# Reading a Binder Against a Bacterial PIN Domain-Containing Protein

The target is a PIN domain-containing protein from Bacteria, and the binder is a 69-residue minibinder.

Target sequence: MIKELFFDTDCISSFLWVKQENLLLQLYPGRIILPYEVFIELSNPSIPHIKRKISALCSNGDVSTMKIMMGTEEYRLFYEIAISPPKGEVVIGKGEAAALALAKVHNGIVASNNMKDIKRYIEKLKLNHITTGDILVEAMNKGLIDENIGNQIWANMLSKQRLLPAATFSDYLKFC

Starting design, the first working design: QDVAFRSAKIQVRRMIEFFRRLRRKGKANPEQERLLRRLERVEGSRDEDELQLAWQEAFRLRSKFLARQ

Computed backbone of the complex, before any changes:
């Protein structure tokens, strides 16, 4: 069964910052969904090249934007996660909460690097989840990149202060 | 124009194409035919929320159909 991917801001921007968004388009044609909250975060005037790039992807239909509408189950989930979390839960950003809520109701995959904060929700909601690292592993397994290129992309992402769980792509491959 | 509005309109058009193809193959059930008529009605809408609601219902119904294939 083909499932759509609901990206949070950090995950999709990791590819945008290093000009590797075409890997996403090659791996997941027609399957890339941005919650509207994520689209808004990427439309920040202080990062105009990212804003232009994501606007073009959305305007040409390569990436879809999806809204959480009032009165829906995804709105109830979004509100609980982002606005009024249960006592003891970590406060989650709106982009991450929207990705979790939409992935739940649409039986999709959450694409996020923020394991520390979202792990409880992934488990509680029984969601499928992938990271930027998992996406690069898939790209390598499909022959779109090799390990050397994967290490170059990884180093570039780290140089742009992207959240990655290992020093190199090769190290990540060992820990999968 | 709003980027999100344009995105929603493209997705409605893609869903119309999907369900029209399904109907041409004789595989559309009554629920899917009702949804196709709604999508065709809203395609010209200037209301992004209307486009979003129709697109997301189509998205769920397509996912249900593909899961059975």
């Amino acid at each position: 069964m083909i499932k759509e991917l609901f990206f949070d801001t950090d995950c999709i921007s990791s590819f945008l910052w290093v000009k590797q968004e075409n890997l996403l388009l090659q791996l997941y044609p027609g399957r890339i969904i941005l919650p509207y909250e994520v689209f808004i975060e990427l439309s920040n005037p202080s990062i105009p090249h990212i804003k232009r790039k994501i606007s073009a992807l959305c305007s040409n239909g390569d990436v879809s934007t999806m809204k959480i509408m009032m009165g829906t189950e995804e709105y109830r989930l979004f509100y609980e996660i982002a606005i009024s979390p249960p006592k003891g839960e970590v406060v989650i950003g709106k982009g991450e909460a929207a990705a979790l809520a939409l992935a739940k109701v649409h039986n999709g995959i959450v694409a996020s690097n923020n394991m520390k904060d979202i792990k409880r929700y992934i488990e509680k909601l029984k969601l499928n989840h992938i990271t930027t690292g998992d996406i690069l592993v898939e790209a390598m397994n499909k022959g779109l990149i090799d390990e050397n290129i994967g290490n170059q992309i990884w180093a570039n992402m780290l140089s742009k202060q992207r959240l990655l769980p290992a020093a190199t792509f090769s190290d990540y491959l060992k820990f999968c | 124009q709003d980027v999100a509005f344009r995105s929603a309109k493209i997705q409605v058009r893609r869903m119309i194409e999907f369900f029209r193809r399904l109907r041409r193959k004789g595989k559309a059930n009554p629920e899917q035919e009702r949804l196709l008529r709604r999508l065709e009605r809203v395609e010209g809408s200037r209301d992004e929320d209307e486009l979003q609601l129709a697109w997301q219902e189509a998205f769920r119904l397509r996912s249900k159909f593909l899961a059975r294939q």

Every structure and effect described here is computed by a model rather than measured, so read each one as a likely but unverified prediction.

## Ile10Ala

Q: Ile10, on the binder's helix 1, rests against the target's Asn60 and Gly61. What happens if a swap trims it to alanine?

A: The mutant is expected to reduce affinity, so Ile10 stays. Ala10 makes only light contact with the target's Ser59 and Gly61. Nearby, binder Arg14 picks up a salt bridge with target Asp62, but that does not rescue the prediction. The likely reason is size: alanine is too small to fill the space isoleucine covers.

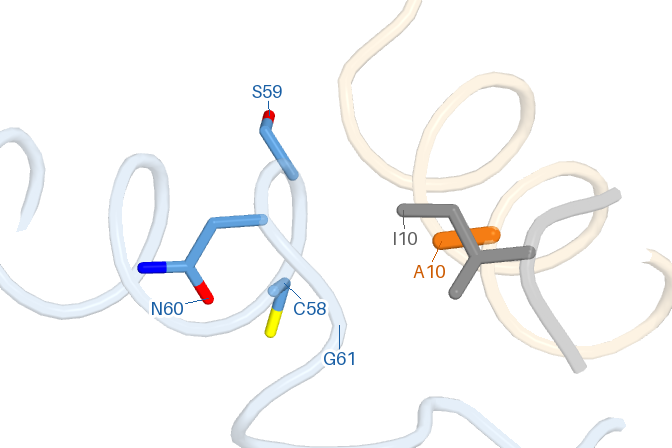
Close-up of Ile10Ala, with the old side chain in gray, the new one in orange, and the target's Cys58, Ser59, Asn60 and Gly61 in blue. Throughout, dashed lines are the polar contacts of just the one model drawn; a bond that most other predictions lack is treated as absent in the text.

## Arg6Phe

Q: Arg6, also on helix 1, only grazes the target's Ser59. Could an aromatic ring do more from the same place?

A: Predicted affinity is lower, and the working design is unchanged. Phe6 finds no lasting contact with the target at all. Perhaps a large hydrophobic ring with no partner is simply a poor exchange for a charged, water-friendly side chain.

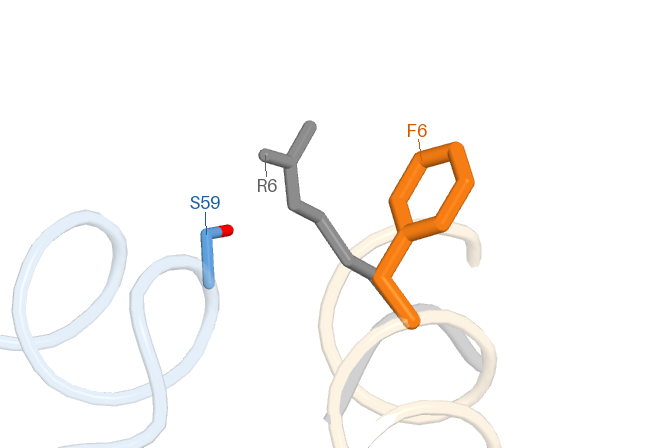
Close-up of Arg6Phe, with the target's Ser59 drawn.

## Gln56Tyr

Q: On helix 3, Gln56 lies against the target's Met66, and its side chain hydrogen-bonds to the backbone of Lys67. What does tyrosine do here?

A: This mutant is expected to reduce affinity severely, so glutamine remains. The model does not settle on a reliable placement for the complex, so there are no new contacts to interpret. One plausible factor is that the bulkier, aromatic tyrosine cannot stand in for glutamine beside Lys67.

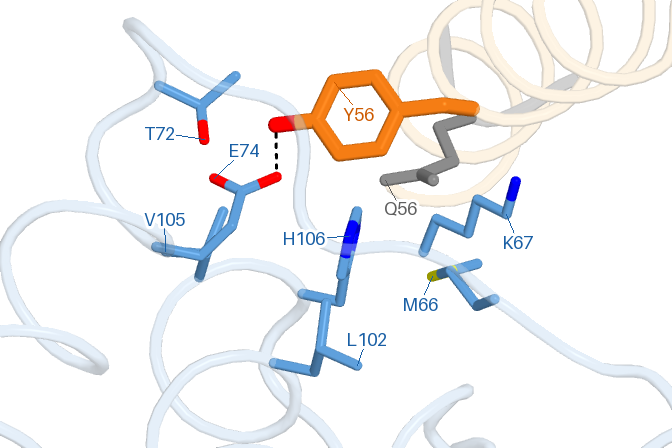
Close-up of Gln56Tyr, with the target's Met66, Lys67, Thr72, Glu74, Leu102, Val105 and His106 drawn.

## Asp49Asn, Gln56Glu, Phe59Ile and Arg60Gln

Q: Four swaps now arrive together on helix 3. Asp49 forms a salt bridge with target Lys67 and touches Met69; Gln56 has the contacts just described; Phe59 lies against Glu4, Ile33, Met66 and His106; Arg60 rests on His106. How does the set fare?

A: Predicted affinity is much lower, and none of the four is kept. Asn49 still meets Met69 but has no salt bridge. Glu56 touches Met66 and His106, close to the target's like-charged Glu74. Ile59 keeps only Glu4, and Gln60 just brushes His106. Lost charge pairing and lost hydrophobic contact may both contribute, but the mutant cannot say which swap matters most.

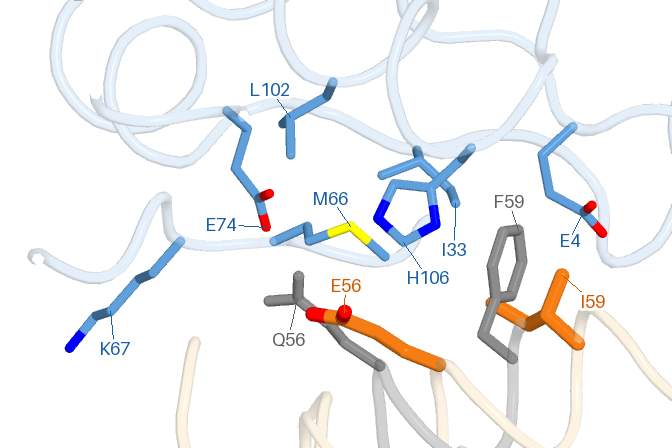
Close-up of Gln56Glu and Phe59Ile, with the target's Glu4, Ile33, Met66, Lys67, Glu74, Leu102 and His106 drawn.

## Arg6Asn, Ile10Phe, Leu53Tyr and Ala67Gly

Q: Another group spans two helices. On helix 1, Arg6 grazes Ser59 and Ile10 covers Asn60 and Gly61. On helix 3, Leu53 sits against Met69 and Ala67 lightly meets Met1. Does changing all four help?

A: No: the mutant is expected to reduce affinity by a large margin, and the working design stands. Yet the new residues largely keep the old contacts, and Tyr53 even adds a side-chain hydrogen bond to the backbone of target Met70. The losses fall on unchanged neighbors: Arg14 leaves Gly61, and Asp49 loses its salt bridge with Lys67. Those losses may matter, but they cannot be pinned on any one swap.

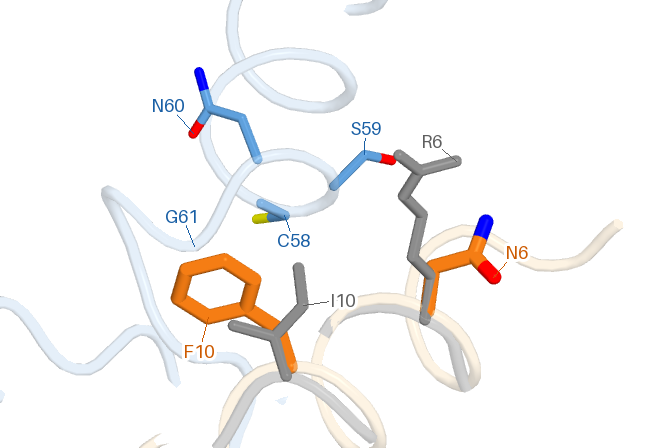
Close-up of Ile10Phe and Arg6Asn, with the target's Cys58, Ser59, Asn60 and Gly61 drawn.

## Ser7Asn

Q: Ser7, on helix 1, touches the target's Cys58 and hydrogen-bonds to Thr65, both to its side chain and to its backbone. What if asparagine takes its place?

A: Predicted affinity is higher, and Ser7Asn is carried forward into a new working design. Asn7 hydrogen-bonds to the backbones of Cys58, Val63 and Thr65 and to the Thr65 side chain, while resting against Ser64 and Thr65. A longer polar side chain with an amide probably satisfies more of this polar patch than a short hydroxyl can.

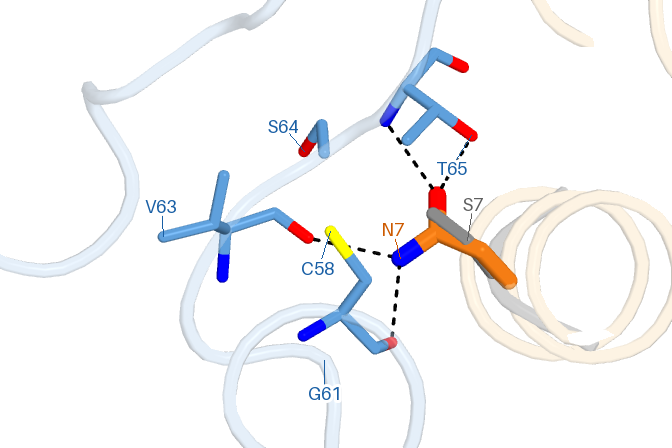
Close-up of Ser7Asn, with the target's Cys58, Gly61, Val63, Ser64 and Thr65 drawn.

## Gln56Asn

Q: Back to Gln56, which touches Met66 and hydrogen-bonds to the backbone of Lys67. Asparagine has the same amide on a shorter side chain. Is that enough?

A: It seems not; this swap is expected to reduce affinity, and Gln56 is retained. Asn56 still meets Met66 but no longer bonds to the Lys67 backbone. Binder Glu48 gains a salt bridge with Lys67, without making up the difference. The shorter side chain probably falls out of reach.

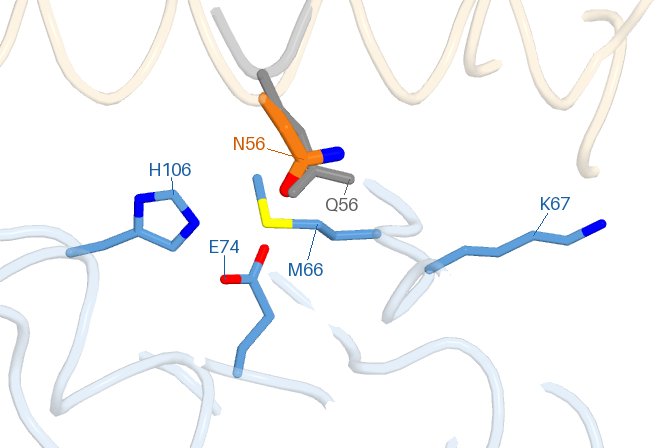
Close-up of Gln56Asn, with the target's Met66, Lys67, Glu74 and His106 drawn.

## Ala4Gly, Arg14Leu, Gln52Asn and Leu66Val

Q: On helix 1, Ala4 touches target Tyr36, and Arg14 both touches Gly61 and hydrogen-bonds to its backbone. On helix 3, Gln52 rests on Met66 and Lys67 and bonds to the backbones of Thr65 and Lys67, while Leu66 has no lasting target contact. What follows from changing all four?

A: Predicted affinity falls a long way, and all four swaps are dropped. The model offers no dependable placement, so the new contacts cannot be read. Leucine cannot hydrogen-bond through its side chain as arginine does, which may be part of the story, but the swaps cannot be separated.

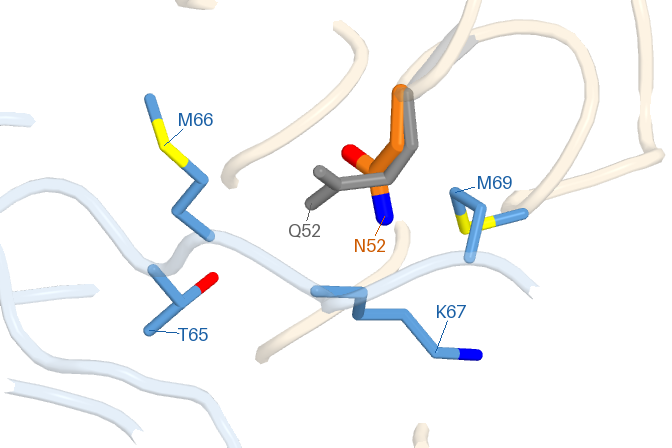
Close-up of Gln52Asn, with the variant laid onto the earlier design's pose and the target's Thr65, Met66, Lys67 and Met69 drawn.

## Arg6Ala

Q: In the current working design, Arg6 touches Ser59 and hydrogen-bonds to its backbone. How much is lost if alanine removes all that?

A: Very little, it appears: predicted affinity is about the same, and the working design keeps Arg6. Ala6 has no lasting target contact. The arginine's hydrogen bond probably contributes little, perhaps because such a flexible, charged side chain is also comfortable in water.

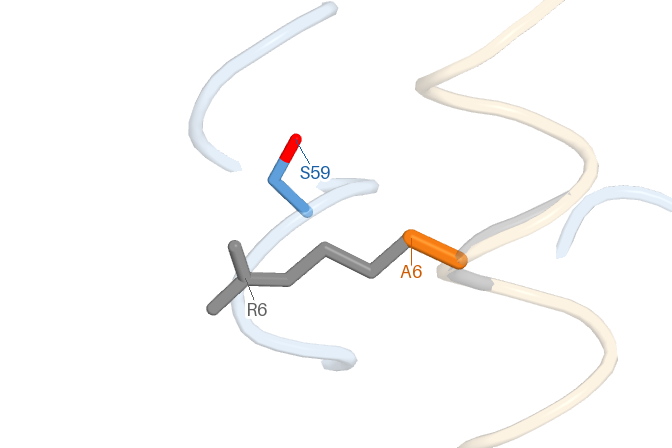
Close-up of Arg6Ala, with the target's Ser59 drawn.

## Ala4His, Arg14Asn, Glu48Trp and Trp55Thr

Q: Here Ala4 touches Tyr36, Arg14 holds Gly61, Glu48 on helix 3 grazes Lys67, and Trp55 on the same helix covers Ser64, Thr65 and Met66. Can new contacts from one pair of swaps pay for losses from the other?

A: Not according to the model, which expects reduced affinity; the working design is unchanged. His4 reaches Tyr36, Phe39 and Thr65, with a hydrogen bond to Thr65, and Trp48 lies on Tyr36 and Lys67. But Asn14 and Thr55 make no lasting contact. Giving up the broad aromatic surface of Trp55 may be costly, though this mutant does not isolate it.

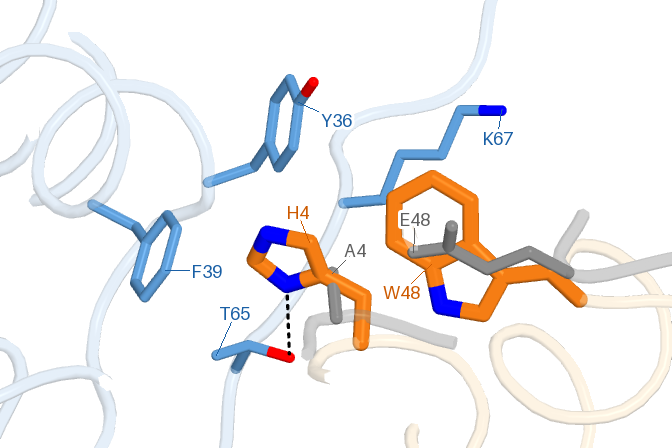
Close-up of Ala4His and Glu48Trp, with the target's Tyr36, Phe39, Thr65 and Lys67 drawn.

## Gln52Tyr

Q: Gln52 hydrogen-bonds to the backbones of Thr65 and Lys67 and rests against Met66 and Lys67. Would tyrosine serve as well?

A: Just about: predicted affinity barely moves, and Gln52 stays in the working design. Tyr52 hydrogen-bonds to the Thr65 side chain and spreads over Thr65, Met66, Lys67 and Met69. Its wider aromatic contact probably offsets the lost backbone bonds.

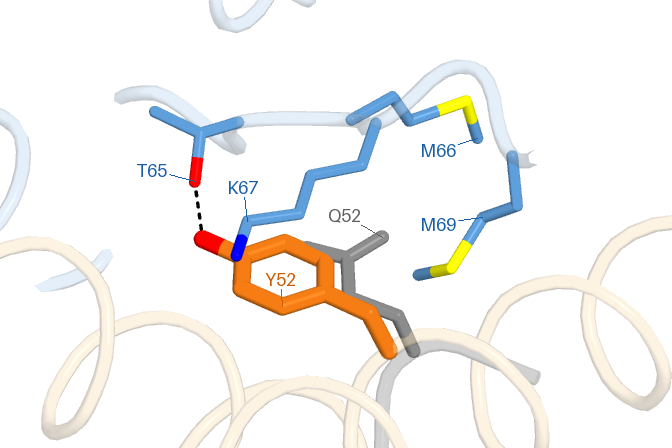
Close-up of Gln52Tyr, with the target's Thr65, Met66, Lys67 and Met69 drawn.

## Arg14Lys

Q: Arg14 touches Gly61 and hydrogen-bonds to its backbone. Does lysine, with the same charge, do the same job?

A: It appears to, since the mutant is predicted to bind about equally well; Arg14 is kept all the same. Lys14 retains the hydrogen bond to the Gly61 backbone but not the closer packing. A long, positively charged side chain that can still make that bond seems sufficient.

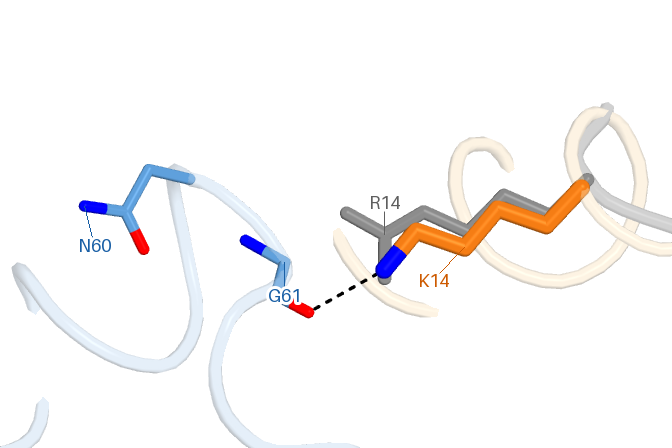
Close-up of Arg14Lys, with the target's Asn60 and Gly61 drawn.

## Gln56Tyr, with Asn7 in Place

Q: The tyrosine swap returns, now in a working design that carries Asn7. Gln56 still touches Met66 and bonds to the Lys67 backbone. Does the new background change the answer?

A: It does not; a large drop in affinity is again predicted, and Gln56 stays. This time the contacts can be read. Tyr56 lies against Thr72, Glu74 and His106 and hydrogen-bonds to Glu74, but it has left Met66 and Lys67. The new bond probably does not repay the loss of glutamine's polar contact with the Lys67 backbone.

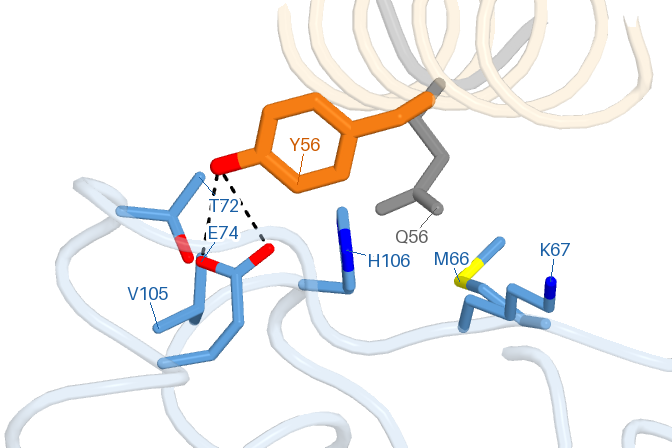
Close-up of Gln56Tyr in the design carrying Asn7, with the target's Met66, Lys67, Thr72, Glu74, Val105 and His106 drawn.

## Val3Pro, Ala4Val, Phe59Leu and Ser63Asn

Q: Val3, on helix 1, touches Phe39, Ser55 and Cys58, and Ala4 touches Tyr36. On helix 3, Phe59 covers Glu4, Ile33, Met66 and His106, while Ser63 has no lasting target contact. What does this set of four do?

A: The set is expected to enhance affinity, so all four swaps join Ser7Asn in the working design. Pro3 keeps Phe39 and Ser55, Val4 now reaches Tyr36, Phe39 and Thr65, Leu59 keeps only Glu4 and His106, and Asn63 hydrogen-bonds to Glu4. Elsewhere, Glu48 gains a salt bridge with Lys67 as Asp49 loses its own. Val4's larger hydrophobic surface and Asn63's polar group are plausible contributors, but neither is tested alone.

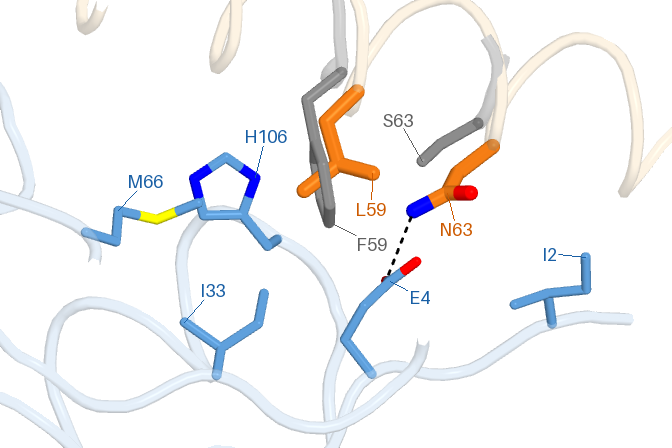
Close-up of Phe59Leu and Ser63Asn, with the target's Ile2, Glu4, Ile33, Met66 and His106 drawn.

## Asp49Glu

Q: Asp49 now touches only Met69. Does a slightly longer acid make a difference?

A: Hardly any: predicted affinity is about the same, and Asp49 remains. Glu49 makes the same contact with Met69. With charge and contact both preserved, a near-neutral result is unsurprising.

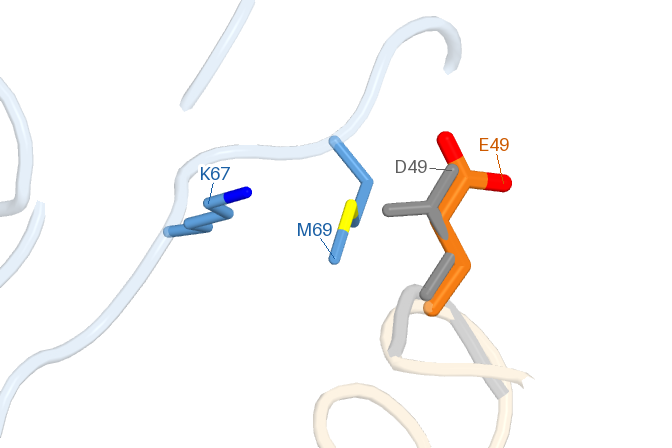
Close-up of Asp49Glu, with the target's Lys67 and Met69 drawn.

## Gln52Asp

Q: Gln52 bonds to the backbones of Thr65 and Lys67 and rests on Met66, Lys67 and Met69. Could aspartate, an acid near a lysine, do better?

A: Far from it; predicted affinity is much lower, and the swap is rejected. Asp52 only skims Lys67, and the hydrogen bonds are gone. Binder Arg60 gains a salt bridge with target Glu74, to no overall benefit. Aspartate is probably too short to make glutamine's contacts.

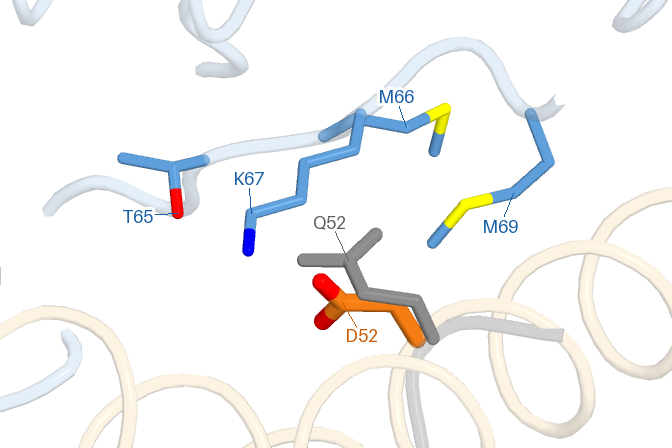
Close-up of Gln52Asp, with the target's Thr65, Met66, Lys67 and Met69 drawn.

## Phe65Trp

Q: Phe65, on helix 3, has no lasting contact with the target. Does a larger aromatic ring matter there?

A: Predicted affinity is essentially unchanged, and Phe65 stays. Trp65 makes no lasting target contact either, which fits a position away from the interface.

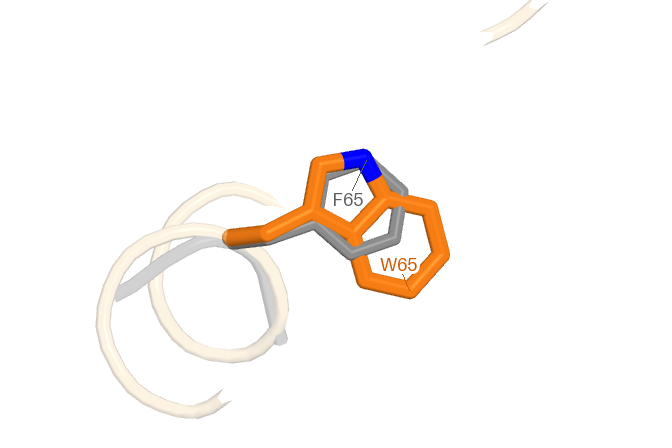
Close-up of Phe65Trp, where no target residue is close enough to be drawn.

## The Final Design and What This Target Wants

The best design is the start plus Ser7Asn, Val3Pro, Ala4Val, Phe59Leu and Ser63Asn, with higher predicted affinity than the start.

Final design: QDPVFRNAKIQVRRMIEFFRRLRRKGKANPEQERLLRRLERVEGSRDEDELQLAWQEALRLRNKFLARQ

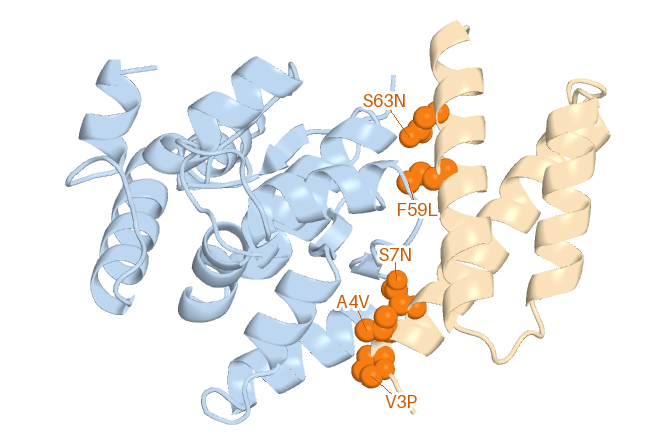
The whole final complex, with the target in pale blue, the binder in pale orange, and the side chains that differ from the start as orange spheres.

What, then, do the predictions favor? On helix 1, they favor asparagine at position 7, where a polar side chain can bond along the target's Cys58 to Thr65 stretch. Position 10 wants a hydrophobic side chain larger than alanine; phenylalanine appears there only within a failing group. Position 14 suits a long, positive side chain, arginine or lysine, that bonds to the Gly61 backbone. Position 6 tolerates alanine but not phenylalanine.

On helix 3, glutamine at position 56 is the clearest preference: asparagine is worse and tyrosine much worse, and both lose the bond to the Lys67 backbone. Position 52 needs reach, which glutamine and tyrosine have and aspartate lacks. At position 49, either acid serves. Trp55 covers Ser64, Thr65 and Met66 and is best left alone, though its loss is seen only alongside other swaps.

Proline at 3, valine at 4, leucine at 59 and asparagine at 63 are favored as a set, with their separate shares unknown. The predictions advise against shortening side chains that reach the Thr65 to Lys67 backbone, and against assuming that a new contact elsewhere will repay a lost one.